Nanobody mutations at the surface of a copper-exporting ATPase

The target is copper-exporting P-type ATPase A from Bacteroidales.

Target sequence: MKTRKLFLFAISLLLFGLTANAQEKKNGKQKKDVVTFTVNMTCDNCKKRIEKNVSWEKGVKDLRVDLEKKAVTITYNPQKTTKEKLKTTIEKLEYTCEIAE

Starting nanobody, numbered sequentially along the chain: EVQLVESGGGLVQPGRSLTLSCAASGFTVSDYGMGWYRQAPGKQRELVAAIRLNATYYADSVKGRFTISRDNAKNSIYLQMNSLRPEDTALYYCARWREGSPTSPPDVWGQGTQVTVSS

Co-folded model of the target and the binder:
Amino acid sequence: MKTRKLFLFAISLLLFGLTANAQEKKNGKQKKDVVTFTVNMTCDNCKKRIEKNVSWEKGVKDLRVDLEKKAVTITYNPQKTTKEKLKTTIEKLEYTCEIAE
Amino acid sequence: EVQLVESGGGLVQPGRSLTLSCAASGFTVSDYGMGWYRQAPGKQRELVAAIRLNATYYADSVKGRFTISRDNAKNSIYLQMNSLRPEDTALYYCARWREGSPTSPPDVWGQGTQVTVSS
């Protein structure tokens, strides 16, 4: 029982240290991520409405809206927002919004 | 050093046009929300126009007359003011937001350029 407690403690310390180092390296180089949504937008006013509501979201670095392909591509800072928050922003406008394949 | 420098203000007759310029240094304008505020004598500073990525905003009093634009190569924003009226007389400020909505206060201001619309 004593050796199992010590072993678990040592593993926990190693995992904690390794996780911190990996996150630090990734965070030091990755300041943006990209997501593409398929959105049921049908008109130029729909495109403009999405552009207005997404462009001002915190963490959004770039936005491309392709009405013909029904695609919204967002470049964002993953430390300031998430793809789930961005999806919610589009859905609050009463559009369907799914991650594109 | 972060700076905003406005230019292009002046005295113009009603109905005429004027273009304001705002040159930015120490940061890249396309990474931020940028905009124009104005302050008439005895009044509070008000947002006139804003630009962020693919979105623009205009105050109701200037819609259809004023156009904000961004030139990334010159690291500048502009305000094209058409059909000027005496009520447009104000000190015009260029401003930058930290990332977010234009409902947040700007974090950088220019010194302003005067626009006077009078006969």

All structures and binding outcomes described here are computed predictions, not measurements.

Trial 1. What does N54D do in the binder's CDR2? Prediction: The variant is predicted to bind worse. N54 packs against and hydrogen-bonds to target E51, while its backbone bonds to target S55. With D54, the nanobody cannot be placed reliably, perhaps because the new carboxylate repels target E51. The starting design remains the current lead.

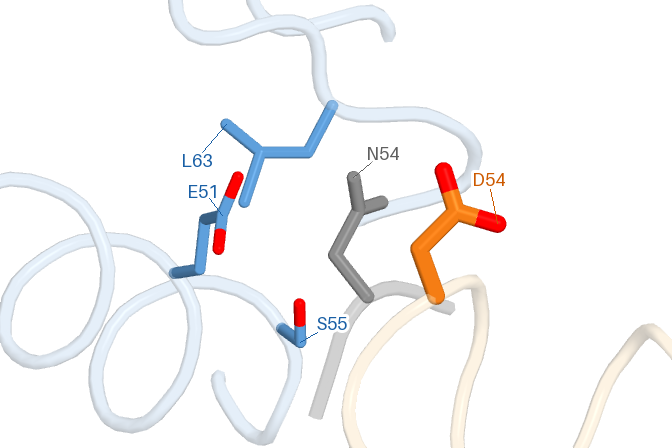
N54D beside target E51, S55 and L63, with the old side chain gray, the new one orange and target residues blue. Only one of the repeated predictions is pictured each time, with dashes for its possible hydrogen bonds; the discussion ignores those that don't recur across predictions.

Trial 2. How does A50Y/I51F/W97I, spanning CDR2 and CDR3, fare? Prediction: The modelled interface is about as good as before. Binder position 50 still rests on target W56, but positions 51 and 97 lose touch with it. Binder A55 and Y57 now meet W56, while binder R52 stops packing against target S55 and W56. These gains and losses may offset each other. No mutation is kept.

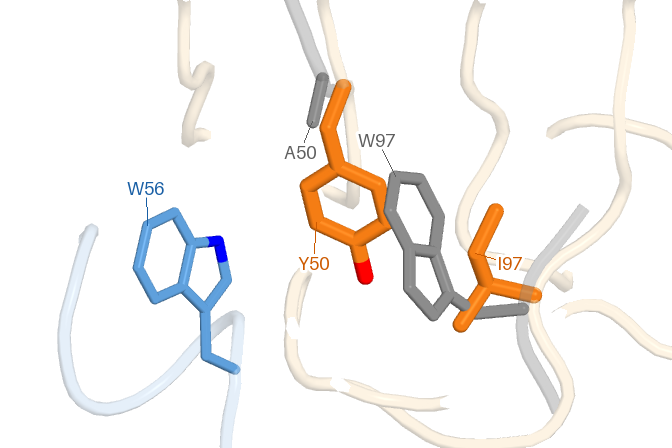
A50Y and W97I around target W56.

Trial 3. What follows from I51T/N54R/T56Q in CDR2? Prediction: The modelled interface improves. R54 gives up the hydrogen bond to target E51 but still lies against it, and reaches target L63, packing there and bonding to its backbone. Binder A55 gains contact with target W56. Position 51 still only grazes the target and position 56 has no stable contact, so R54 is the likeliest contributor, though it is not isolated here. All three mutations enter the current lead.

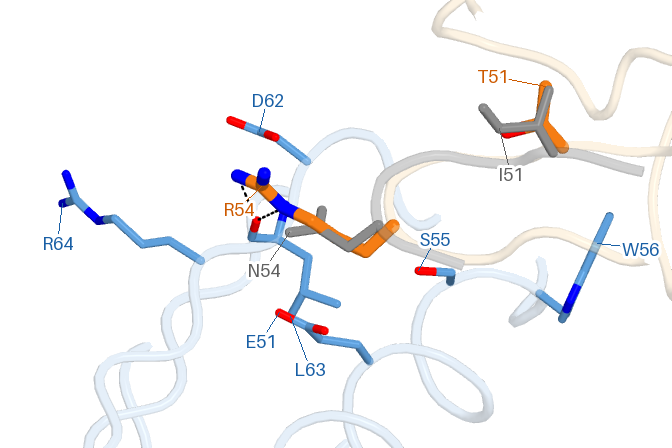
N54R and I51T, with target residues including E51, S55, W56 and L63.

Trial 4. What happens with R54A? Prediction: Binding is expected to be worse. A54 retains the contact with target E51 and the backbone hydrogen bond to target S55, but no longer reaches target L63. This suggests that spanning the distance from E51 to L63 matters. R54 stays.

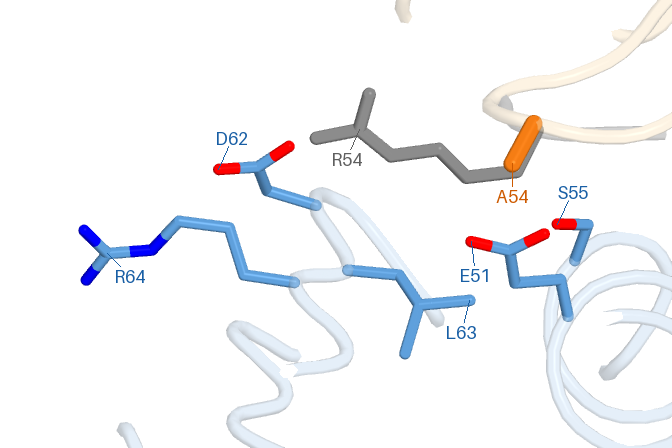
R54A near target E51, S55 and L63.

Trial 5. How does the interface respond to E99L in CDR3? Prediction: The modelled interface deteriorates. In the current lead, E99 lies against target K58 and forms a salt bridge with it. Leucine preserves the packing but cannot pair with the charge, and a hydrophobic group may be poorly suited to this polar spot. A new salt bridge from binder R54 to target D62 apparently does not compensate. E99 stays.

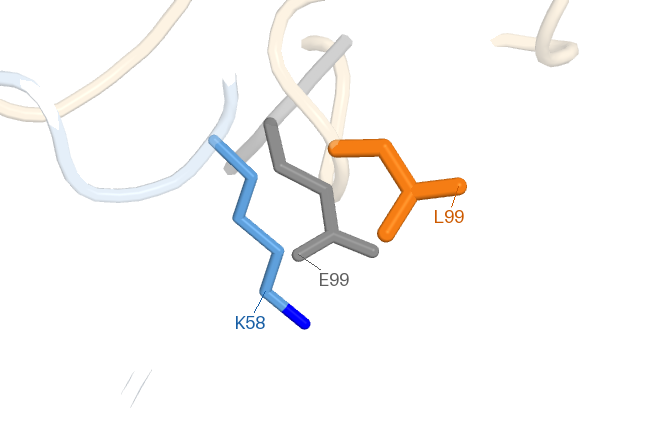
E99L next to target K58.

Trial 6. And what of E99P? Prediction: This variant is predicted to bind worse. The salt bridge disappears, and P99 only brushes target W56 and K58. The nanobody shifts, and its A55 loses contact with target W56. Proline's restricted backbone may reshape the loop. The current lead is unchanged.

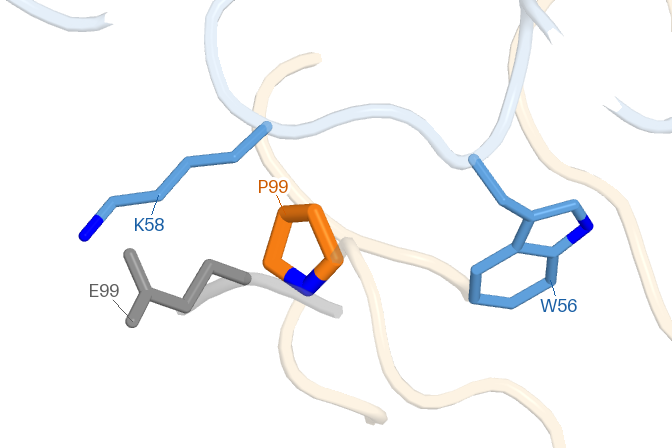
E99P with target W56 and K58.

Trial 7. Where does E99G leave the design? Prediction: Predicted binding is essentially unchanged. G99 has no lasting target contact, but the nanobody repositions and its R52 gains a hydrogen bond to the backbone of target E57. The salt bridge thus seems dispensable here, possibly because a flexible glycine permits a compensating fit. The current lead keeps E99.

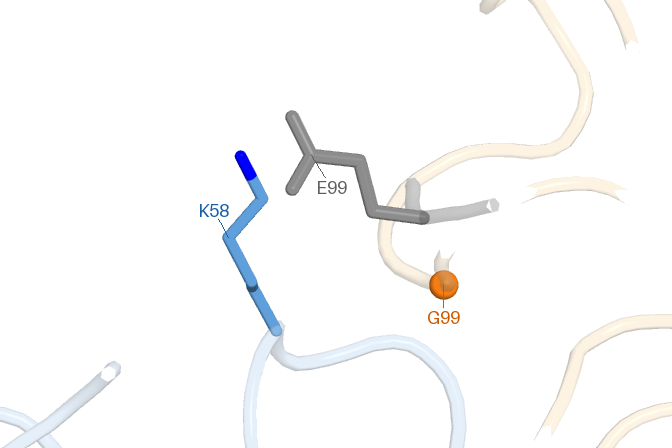
E99G alongside target K58.

Trial 8. What is the effect of R54L? Prediction: The nanobody is predicted to bind better. Like arginine, leucine packs against target E51 and L63 and makes the backbone hydrogen bond to target S55, although the hydrogen bond to L63 is gone. Nonpolar packing therefore seems to matter more than charge, and leucine may supply it with less flexibility to lose. L54 joins the current lead.

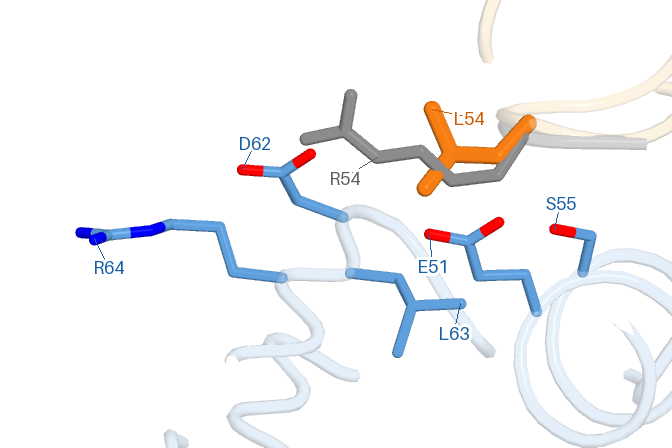
R54L among target E51, S55 and L63.

Trial 9. What comes of the reversion T51I? Prediction: The modelled interface holds about level. Threonine and isoleucine both merely skim target W56, which suggests that the choice between them matters little. T51 is retained.

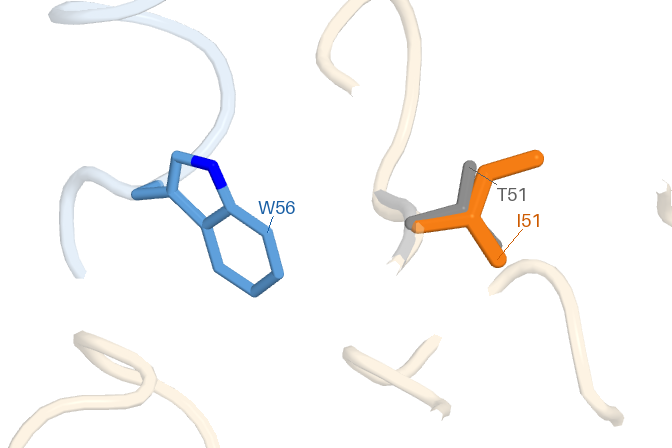
T51I near target W56, with the old binder laid onto the new pose.

Trial 10. How does L53Y/A55T/P102I compare? Prediction: Predicted binding is far worse. In the current lead, L53 sits against target S55, V60 and K61, while binder A55 and P102 both touch target W56. The variant has no dependable binding arrangement. Larger side chains could crowd these contacts, but no single mutation can be blamed, and none is kept.

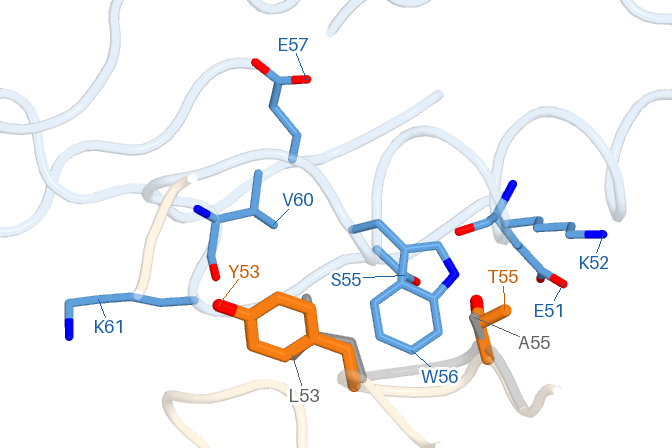
L53Y and A55T laid onto the earlier design's pose, near target S55, W56, V60 and K61.

Trial 11. What does T51I/A55G/E99G produce? Prediction: The modelled interface deteriorates. Binder position 55 trades packing against target W56 for a backbone hydrogen bond to target S55. Position 99 loses its salt bridge, which in this lead is with target K80, and position 51 remains marginal. T51I and E99G were each neutral alone, the latter in an earlier lead, so A55G or the combination may be responsible. The current lead stands.

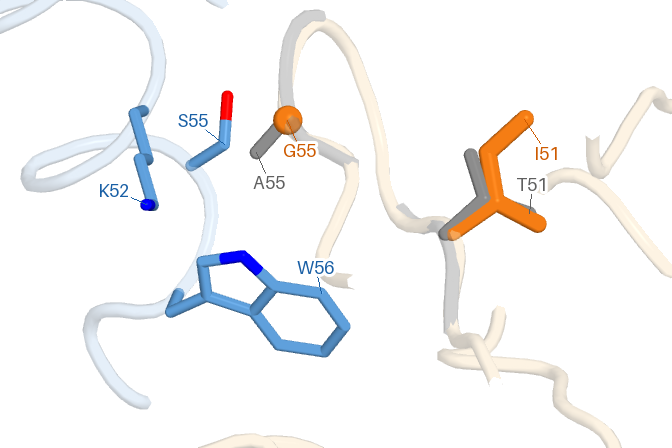
A55G and T51I with target K52, S55 and W56, the old binder superposed on the new pose.

Trial 12. What happens with L54P? Prediction: The variant is predicted to bind much worse. L54 spans target E51 and L63 and bonds through its backbone to target S55, whereas P54 yields no trustworthy placement. Proline lacks a backbone NH and constrains the chain, so it may break that bond or distort CDR2. L54 stays.

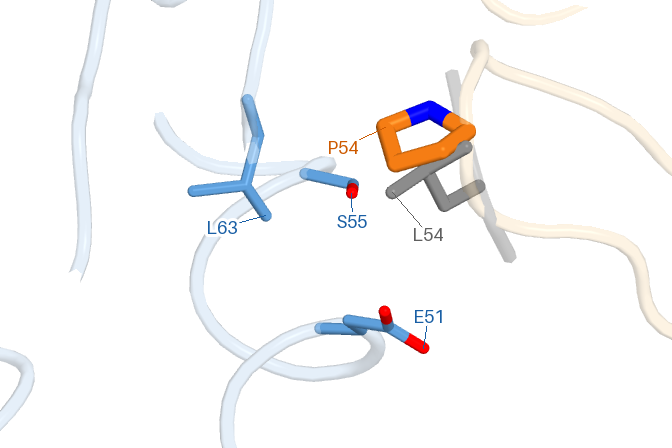
L54P beside target E51, S55 and L63.

Trial 13. How does L53M fare? Prediction: Computed binding is worse. Methionine keeps leucine's contacts with target S55 and V60, but exchanges target K61 for D62 and L63. These contacts do not readily explain the decline, though branched leucine may fit more snugly than flexible methionine. L53 is retained.

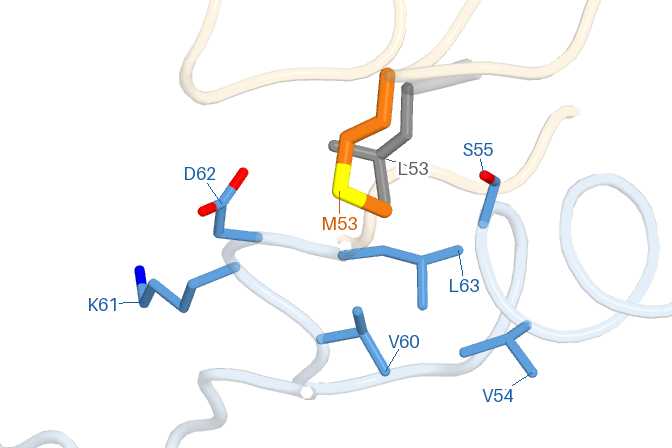
L53M with target S55 and the stretch from V60 to L63.

Trial 14. What results from T51I/L54F/E99L? Prediction: The modelled interface deteriorates sharply. No convincing complex emerges to compare with the lead, where L54 meets target E51 and L63 and E99 pairs with target K80. Phenylalanine may be too bulky, but E99L was already unfavorable alone, so the loss cannot be assigned solely to L54F. Nothing is carried forward.

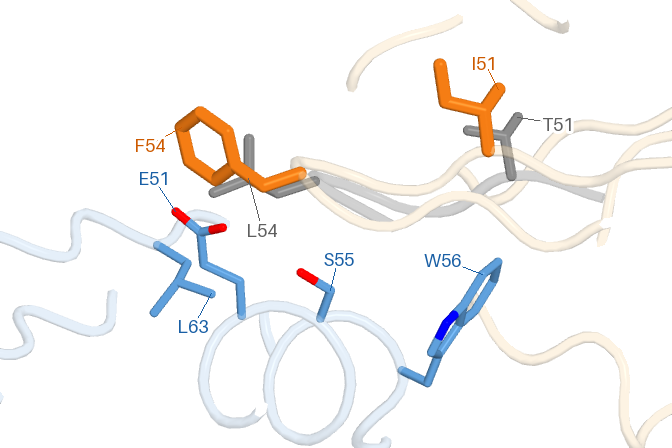
L54F and T51I with target E51, S55, W56 and L63.

Trial 15. What does the charge reversal E99R do? Prediction: The nanobody is predicted to bind worse. The salt bridge to target K80 is lost, and R99 makes only glancing contact with target W56 and K58. A positive side chain is probably unwelcome near these lysines. E99 stays.

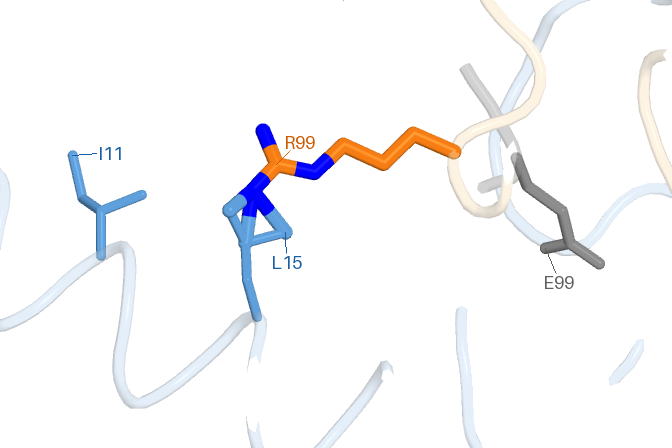
E99R with target I11 and L15, the old binder overlaid on the new pose.

Trial 16. What does W97I do on its own? Prediction: The modelled interface improves greatly. Isoleucine packs against target W56, as tryptophan did. Binder A50 gains contact with W56 while binder A55 loses it, and binder L53 extends to target D62. The smaller side chain may let the loops settle more closely around W56. In trial 2, I97 had no stable contact, so its effect seems to depend on the surrounding residues. I97 enters the current lead.

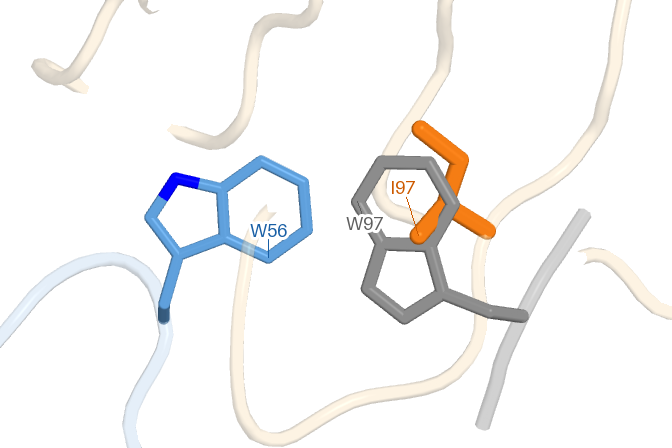
W97I against target W56.

The best design overall carries I51T/N54L/T56Q/W97I. It is predicted to bind far better than the start, and its interface is modelled with confidence.

Final sequence: EVQLVESGGGLVQPGRSLTLSCAASGFTVSDYGMGWYRQAPGKQRELVAATRLLAQYYADSVKGRFTISRDNAKNSIYLQMNSLRPEDTALYYCARIREGSPTSPPDVWGQGTQVTVSS

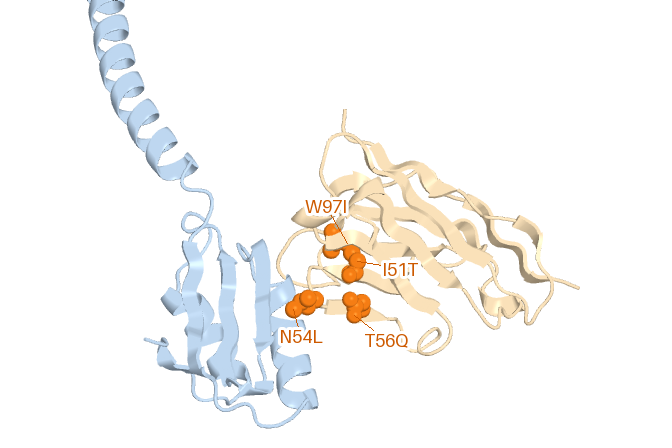
The whole final complex, with the target pale blue, the binder pale orange and side chains that differ from the start as orange spheres.

The predictions favor a binder that surrounds target W56, here with A50, R52, I97 and P102, plus a backbone hydrogen bond from G100. In this setting, isoleucine is much preferred to tryptophan at binder position 97.

In CDR2, they favor leucine at both 53 and 54. L53 covers target S55 and V60 through D62, beside a hydrogen bond from binder R52 to the V60 backbone. Position 54 appears to need enough length to pack against target E51 and L63, and a backbone able to bond to target S55. Alanine is the best-supported choice at binder position 55, where it ends up against target K52, although alternatives were tried only in combinations. In CDR3, E99 suits target K58 and K80, with glycine tolerated in one background.

The predictions argue against aspartate, alanine and especially proline at binder position 54, methionine at 53, and leucine, proline or arginine at 99. Aromatic residues at 53 and 54 also warrant caution, though the evidence against them comes only from combined mutations.